# Side-chain changes in a nanobody directed at a DUF6915 domain-containing protein

A phenylalanine at the end of a helix, flanked by a leucine and followed by a short loop and a strand, marks the site considered here. The target is a DUF6915 domain-containing protein from Pseudomonadota, and the binder is a nanobody (VHH). All structures and outcomes below are computed predictions, untested in the laboratory.

Target sequence: MAHCYYHALSSVRKWGGTVDDYLPLHQWFDQSKAILADPRHRALRHHAEGIFMLETLFGETLVNADGRVVPVRLVGEQHVREDLGSIPSFADWARLITPQSWMLRGNPLDGAEGVTIDMPLPGEAVSSRNEPPVGGAVSTMI

Starting nanobody: QVQLVESGGGLVQPGRSLRLSCAASGYTLSSNYVAWYRQAPGKQRELVASIYKNGSTDYADSVKGRFTISRDNGKNTVYLQMNSLKPEDTAVYYCNVLTRGYWGQGTQVTVSS

Predicted structure:
């Protein structure tokens, strides 16, 4: 039985409906396991920005089998809190990464600051050789 | 009242193709998350394919490369193109609009020689 199934059961306890109402949302968070099969895969989606991405992909609300309107954000917050105990930002995850020289290829700082900071960060197996740090077309980061 | 109607199922030989349709009335599918599920006898229903609000798609590993989900805005219909069908694809297929809580009635797909 998949880990996301237990999250979906927990959603049912909180808001009613059925597992099917919530399972796709919880499965989405854990898809990064296909990229990295250890708990660090959560750096891709288990954060506040990942919850925003969830809303962008699924919508702001769902209607469960009981007819109740449930905010998708609350389901996302539930998932991340259940896995981590809190809701970090992506920046909280990123500060654990030692900066590497290839991350600086797109510098000068003044010219890039307003543009690069506002984009969702790439989070998939982008080649770390010779590529711009972060703009790599990471489909999972949408 | 919103209604979802699946169609396009049938009996086919392995290696053949089918295209399933999910037509909606009373609701616009074009800007919503829509998913196809399937359920084989005695098994749990499983997610097969998704089309997200932004048009991106996602697939279960067992069907990736063989199935394609798509949307026709002019017909308010979501499709599942199923190529290279295998006996293990035999199931009732359902479409679902998660953000509105609606399920279709299902269409049977049977793959056997």
């Amino acid at each position: 039985m998949a880990h996301c199934y237990y999250h979906a059961l927990s959603s049912v306890r909180k808001w009613g409906g059925t597992v099917d109402d919530y399972l796709p949302l919880h499965q989405w968070f854990d898809q990064s396991k296909a990229i990295l099969a250890d708990p660090r895969h959560r750096a891709l989606r288990h954060h506040a920005e990942g919850i925003f991405m969830l809303e962008t992909l699924f919508g702001e609300t769902l209607v469960n089998a009981d007819g109740r309107v449930v905010p998708v954000r609350l389901v996302g917050e539930q998932h991340v809190r259940e896995d981590l105990g809190s809701i970090p930002s992506f920046a909280d995850w990123a500060r654990l990464i030692t900066p590497q020289s290839w991350m600086l290829r797109g510098n000068p700082l003044d010219g890039a600051e307003g543009v690069t900071i506002d984009m969702p960060l790439p989070g998939e197996a982008v080649s770390s050789r010779n590529e711009p740090p972060v703009g790599g077309a990471v489909s999972t980061m949408i | 009242q919103v209604q979802l109607v699946e169609s396009g199922g049938g009996l086919v030989q392995p290696g053949r193709s089918l295209r399933l349709s999910c037509a909606a009335s009373g609701y616009t599918l074009s800007s919503n998350y829509v998913a196809w599920y399937r359920q084989a006898p005695g098994k749990q229903r499983e997610l097969v394919a998704s089309i997200y609000k932004n048009g991106s798609t996602d697939y279960a590993d067992s069907v990736k490369g063989r199935f394609t989900i798509s949307r026709d805005n002019g017909k308010n219909t979501v499709y599942l193109q199923m190529n290279s069908l295998k006996p293990e694809d035999t199931a009732v297929y359902y479409c679902n609009v998660l953000t509105r809580g609606y399920w279709g009635q299902g269409t049977q797909v049977t793959v056997s020689s």

Residues are numbered sequentially along each chain, without an antibody numbering scheme. Each variant is made from, and compared with, the best design so far, called the working design.

## 1. L98P

The CDR3 change L98P gives a variant that is superior by the score. The leucine lies against target D21, P24, L25 and F58; proline gives up that packing, and its backbone hydrogen-bonds to that of target V63, a role previously held by binder G101. At target D20, a backbone hydrogen bond and packing from binder Y37 replace the salt bridge from binder R45, while binder K53 loses contact with target F58. Proline may stiffen the loop in a shape suited to the target strand. L98P is carried forward.

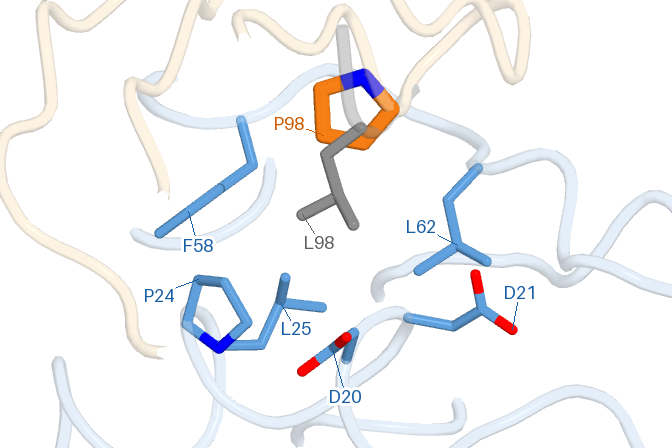
L98P near target D21, P24, L25 and F58, with the old side chain in gray, the new one in orange and target residues in blue. The close-ups each come from a single predicted structure, whose polar contacts are dashed; the text follows the consensus of the predictions, so the two can differ.

## 2. N54V

With N54V in CDR2, the variant is far inferior by the score. The asparagine only grazes target L57, yet the valine variant cannot be placed reliably on the target. So slight a contact does not explain the loss; a β-branched residue may suit the loop's turn poorly.

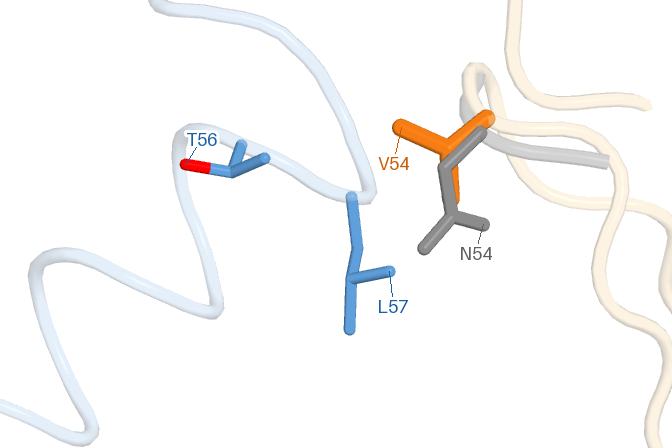
N54V beside target T56 and L57.

## 3. P98Y and T99S

Together, P98Y and T99S in CDR3 score as markedly inferior. Tyrosine keeps the backbone bond to target V63, hydrogen-bonds to the D21 backbone and packs against D21, P24, L25, F58 and L62. Serine loses the threonine's hydrogen bond to the target T61 backbone, and binder R45 replaces Y37 at target D20. Added contacts evidently need not improve a design, though neither change can be blamed alone.

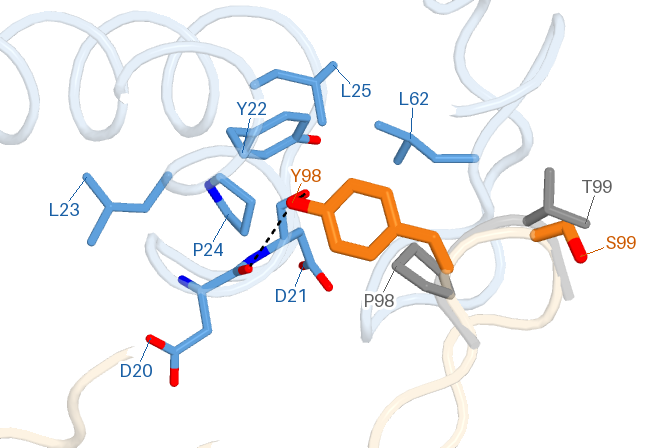
P98Y and T99S with target D21, P24, L25 and L62.

## 4. G101S

The CDR3 change G101S is also far inferior by the score. Glycine lightly touches target V63, whereas serine hydrogen-bonds to target D21. Other contacts shift: binder T99 gains a backbone bond to target V63, but binder Y37 leaves target D20 and binder K53 stops packing against target L57. A side chain here may force a less favorable fit.

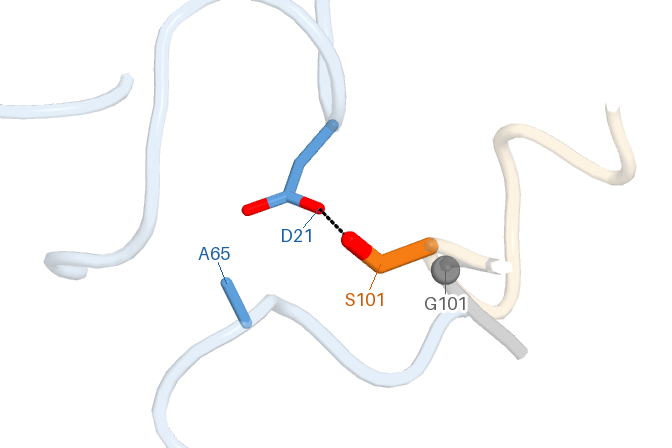
G101S near target D21 and A65, with the old binder superposed on the new pose.

## 5. T99N

T99N, in CDR3, proves superior by the score. Threonine hydrogen-bonds to the backbone of target T61, while asparagine reaches the backbones of both F58 and T61. The salt bridge from binder R45 to target D20 also returns. The longer amide side chain plausibly bridges the two ends of the target's loop. T99N joins L98P in the working design.

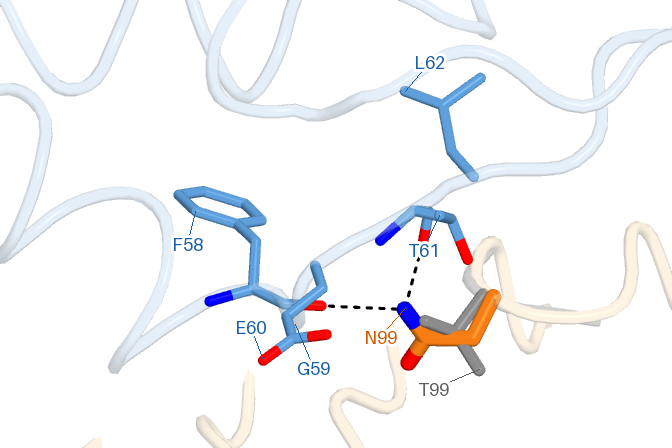
T99N alongside target F58 through L62.

## 6. G101W

The score rates G101W far inferior to the working design. In place of glycine's marginal contact with target V63, no dependable binding arrangement emerges. Since serine also fares badly, this CDR3 position probably needs glycine's small size or backbone freedom.

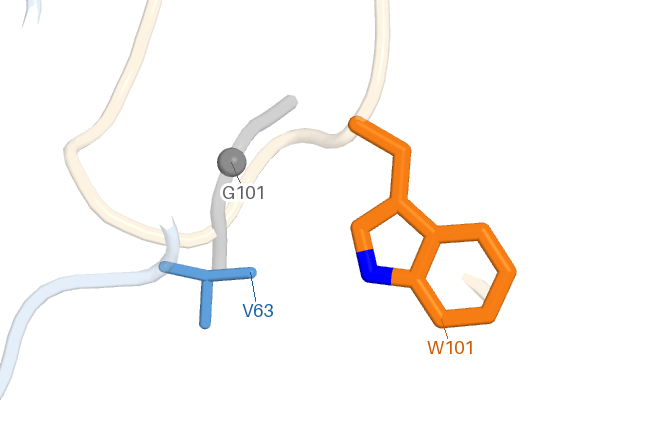
G101W near target V63, with the variant superposed on the earlier design's pose.

## 7. Y33D and N99H

Combining Y33D in CDR1 with N99H in CDR3 yields a greatly inferior score, and the binder's placement becomes uncertain. The pair removes both the ring that rests on target F58 and the amide that bonds to the F58 and T61 backbones. Either loss could be responsible.

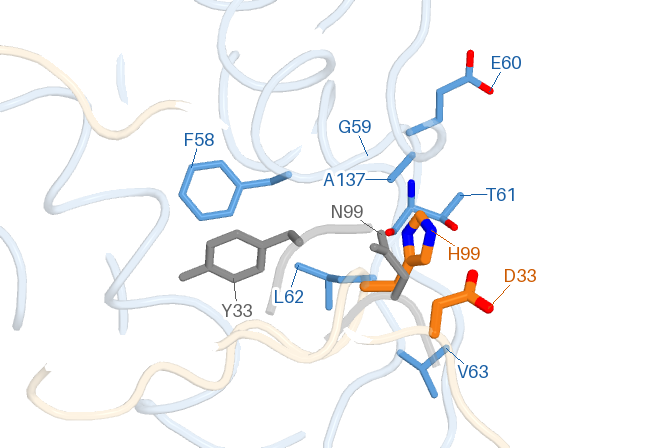
Y33D and N99H with target F58 through V63.

## 8. S56D

S56D in CDR2 leaves the score essentially unchanged and is not adopted. Serine only brushes target L57, and aspartate makes no persistent contact, suggesting a peripheral position that can accommodate a charge.

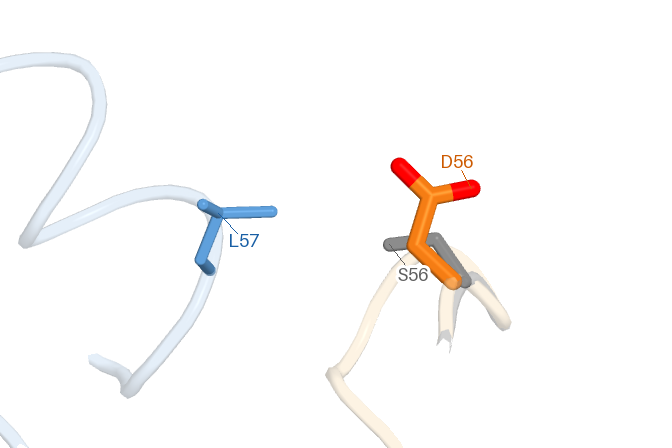
S56D beside target L57.

## 9. D58S

The CDR2 variant D58S scores level with the working design. Aspartate hydrogen-bonds to target Q31, which the shorter serine scarcely reaches. That bond therefore appears dispensable, although the working design retains the aspartate.

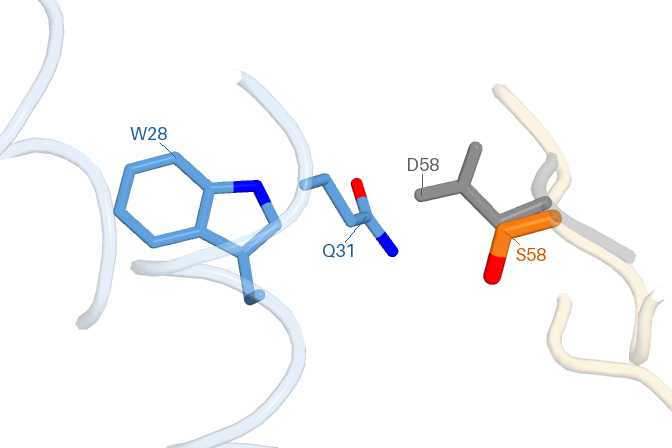
D58S near target W28 and Q31.

## 10. D58G

At the same position, D58G is inferior by the score. The bond to target Q31 disappears, and no lasting contact replaces it. Because serine loses that bond without penalty, the cost may instead come from glycine's added flexibility.

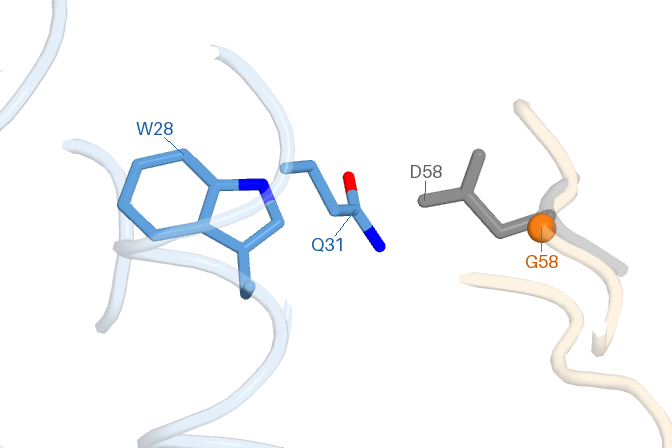
D58G with target W28 and Q31.

## 11. P98R

Introducing P98R makes the design far inferior by the score. Proline supplies a backbone bond to target V63, whereas the arginine variant has no well-defined position on the target. As leucine also trails proline, a compact, rigid residue seems to suit this part of CDR3.

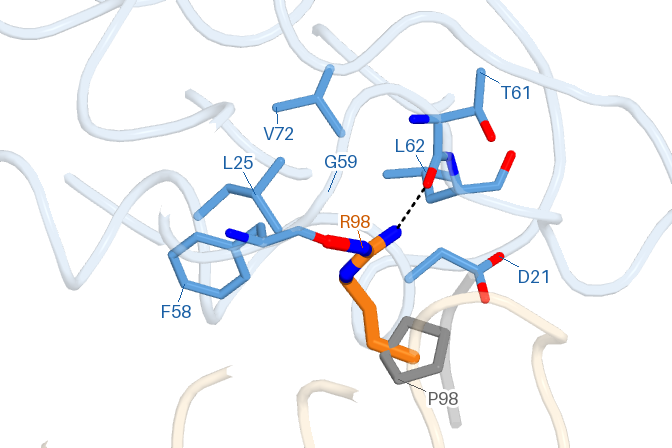
P98R among target D21, L25, F58 and L62.

## 12. K53P

K53P in CDR2 scores as strongly inferior, and the modelled complex becomes unreliable. Lysine packs against target L57 and F58 and forms a backbone hydrogen bond with L57. Proline lacks an amide hydrogen and restricts the main chain, either of which could disrupt this pairing.

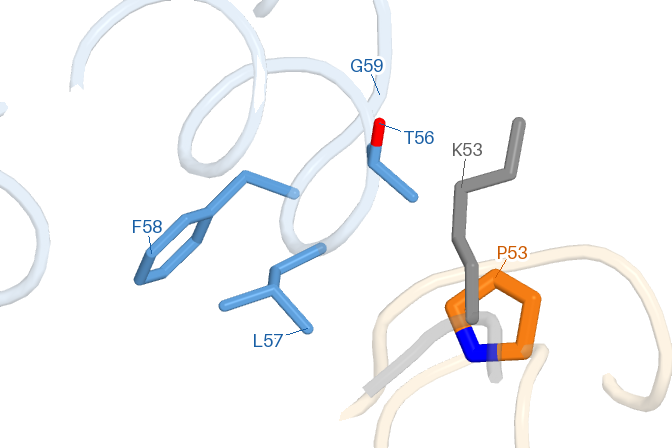
K53P near target T56 through G59, with the variant superposed on the earlier design's pose.

## 13. Y52L

By the score, Y52L in CDR2 is neither superior nor inferior, and it is not kept. Leucine covers target L57 and F58 as tyrosine does, so hydrophobic packing may matter more here than aromaticity. Elsewhere, binder L47 engages target D20 in place of the R45 salt bridge, and binder D58 loses its bond to target Q31.

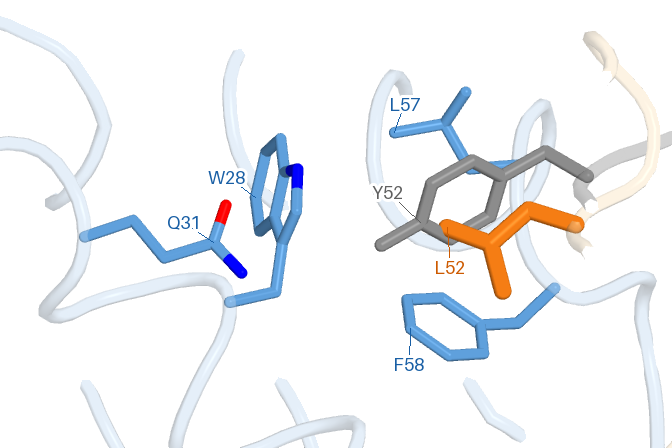
Y52L with target W28, Q31, L57 and F58.

## 14. S56T

S56T makes no appreciable difference to the score. Threonine, like serine, merely skims target L57, again consistent with a position at the rim of the interface. Serine stays.

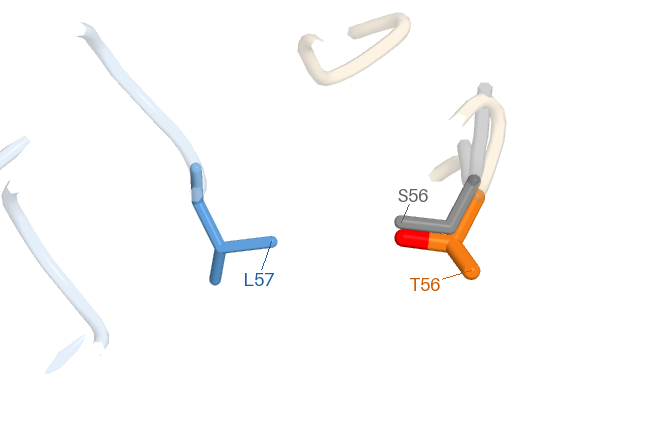
S56T next to target L57.

## 15. D58E

Lengthening the binder's acidic side chain with D58E gives an inferior score. Glutamate preserves the hydrogen bond to target Q31 and adds packing against it, so the contacts do not account for the decline.

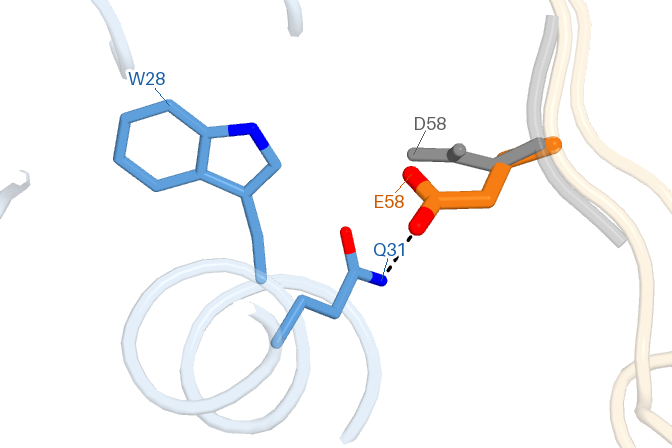
D58E beside target W28 and Q31.

## 16. Y33V

The single CDR1 change Y33V is far inferior by the score. Tyrosine rests against target F58; with valine, no convincing complex is predicted. A short, branched side chain probably cannot replace the ring's reach and broad surface, which also fits the result for the pair containing Y33D.

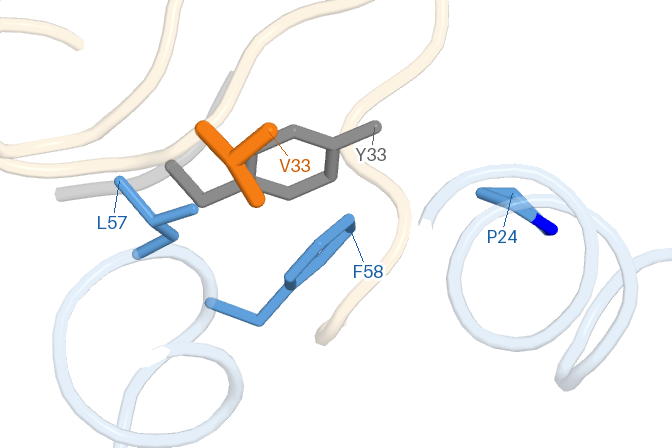
Y33V near target P24, L57 and F58.

## 17. K53L and T57S

The CDR2 pair K53L and T57S is superior by the score. Leucine retains the backbone bond to target L57 and the packing against L57 and F58, and extends that packing to G59. Binder position 57 makes no sustained contact before or after. A nonpolar side chain at 53 plausibly suits this hydrophobic patch, but its effect cannot be separated from that of T57S. Both changes enter the working design.

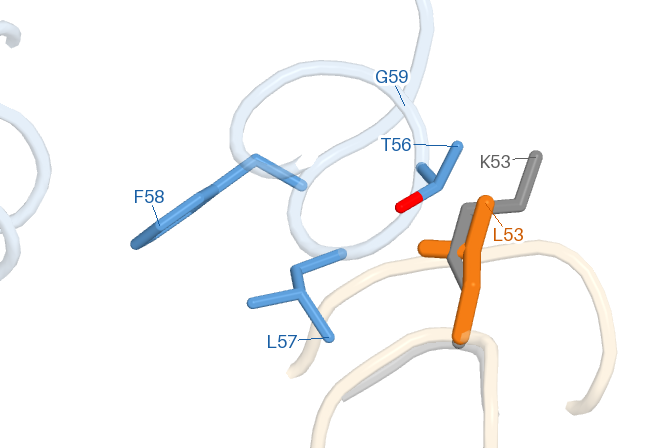
K53L alongside target T56, L57, F58 and G59.

## 18. D58F and R100S

With D58F in CDR2 and R100S in CDR3, the variant is far inferior by the score. Beforehand, the aspartate bonds to target Q31 and the arginine just reaches target V63; afterwards, the binder cannot be positioned with confidence. Those modest contacts do not reveal which change is responsible.

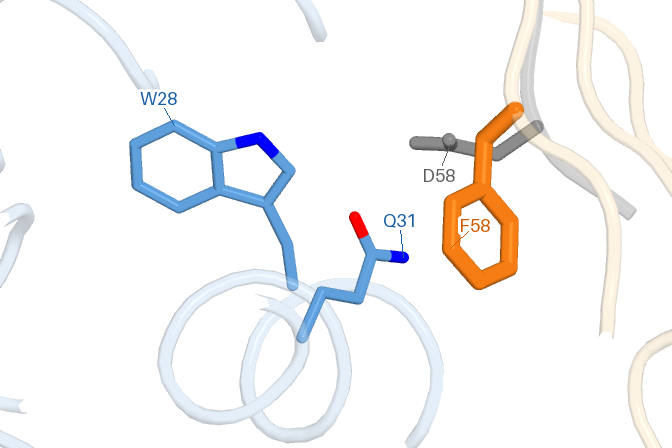
Binder D58F near target W28 and Q31.

## The final design and what the target favors

The best design is variant 17, which carries K53L, T57S, L98P and T99N. It is far superior to the start by the score, and its interface is predicted with confidence.

Final nanobody: QVQLVESGGGLVQPGRSLRLSCAASGYTLSSNYVAWYRQAPGKQRELVASIYLNGSSDYADSVKGRFTISRDNGKNTVYLQMNSLKPEDTAVYYCNVPNRGYWGQGTQVTVSS

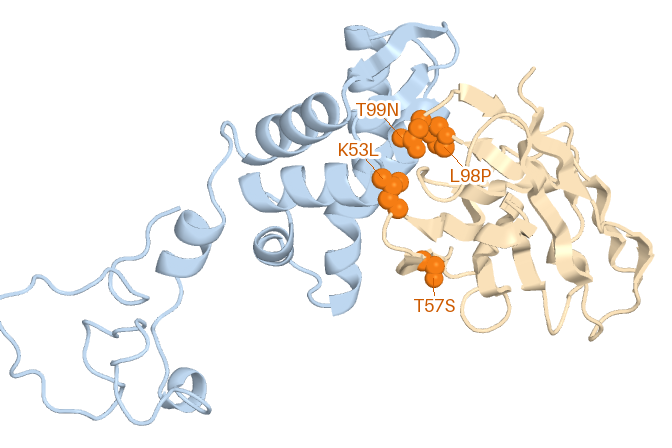
The whole final complex, with the target in pale blue, the binder in pale orange and side chains that differ from the start as orange spheres.

The predictions favor a binder that surrounds target L57 and F58 with nonpolar surface. This means tyrosine at binder position 33, tyrosine or leucine at 52, and at 53 a residue that preserves the backbone bond to target L57, with leucine (accompanied by T57S) faring best. Framework L47 adds packing against target P24.

They also favor hydrogen bonds from CDR3 to the target's main chain, with proline at 98 pairing with target V63 and asparagine at 99 bridging target F58 and T61. Near target Q31, binder position 58 does best with a short polar residue, aspartate or serine, while binder position 56 accepts serine, threonine or aspartate.

On the binder, the predictions argue against valine at 33 or 54, proline at 53, glycine or glutamate at 58, large side chains at 98, and replacing glycine at 101, even where the new residue adds contacts.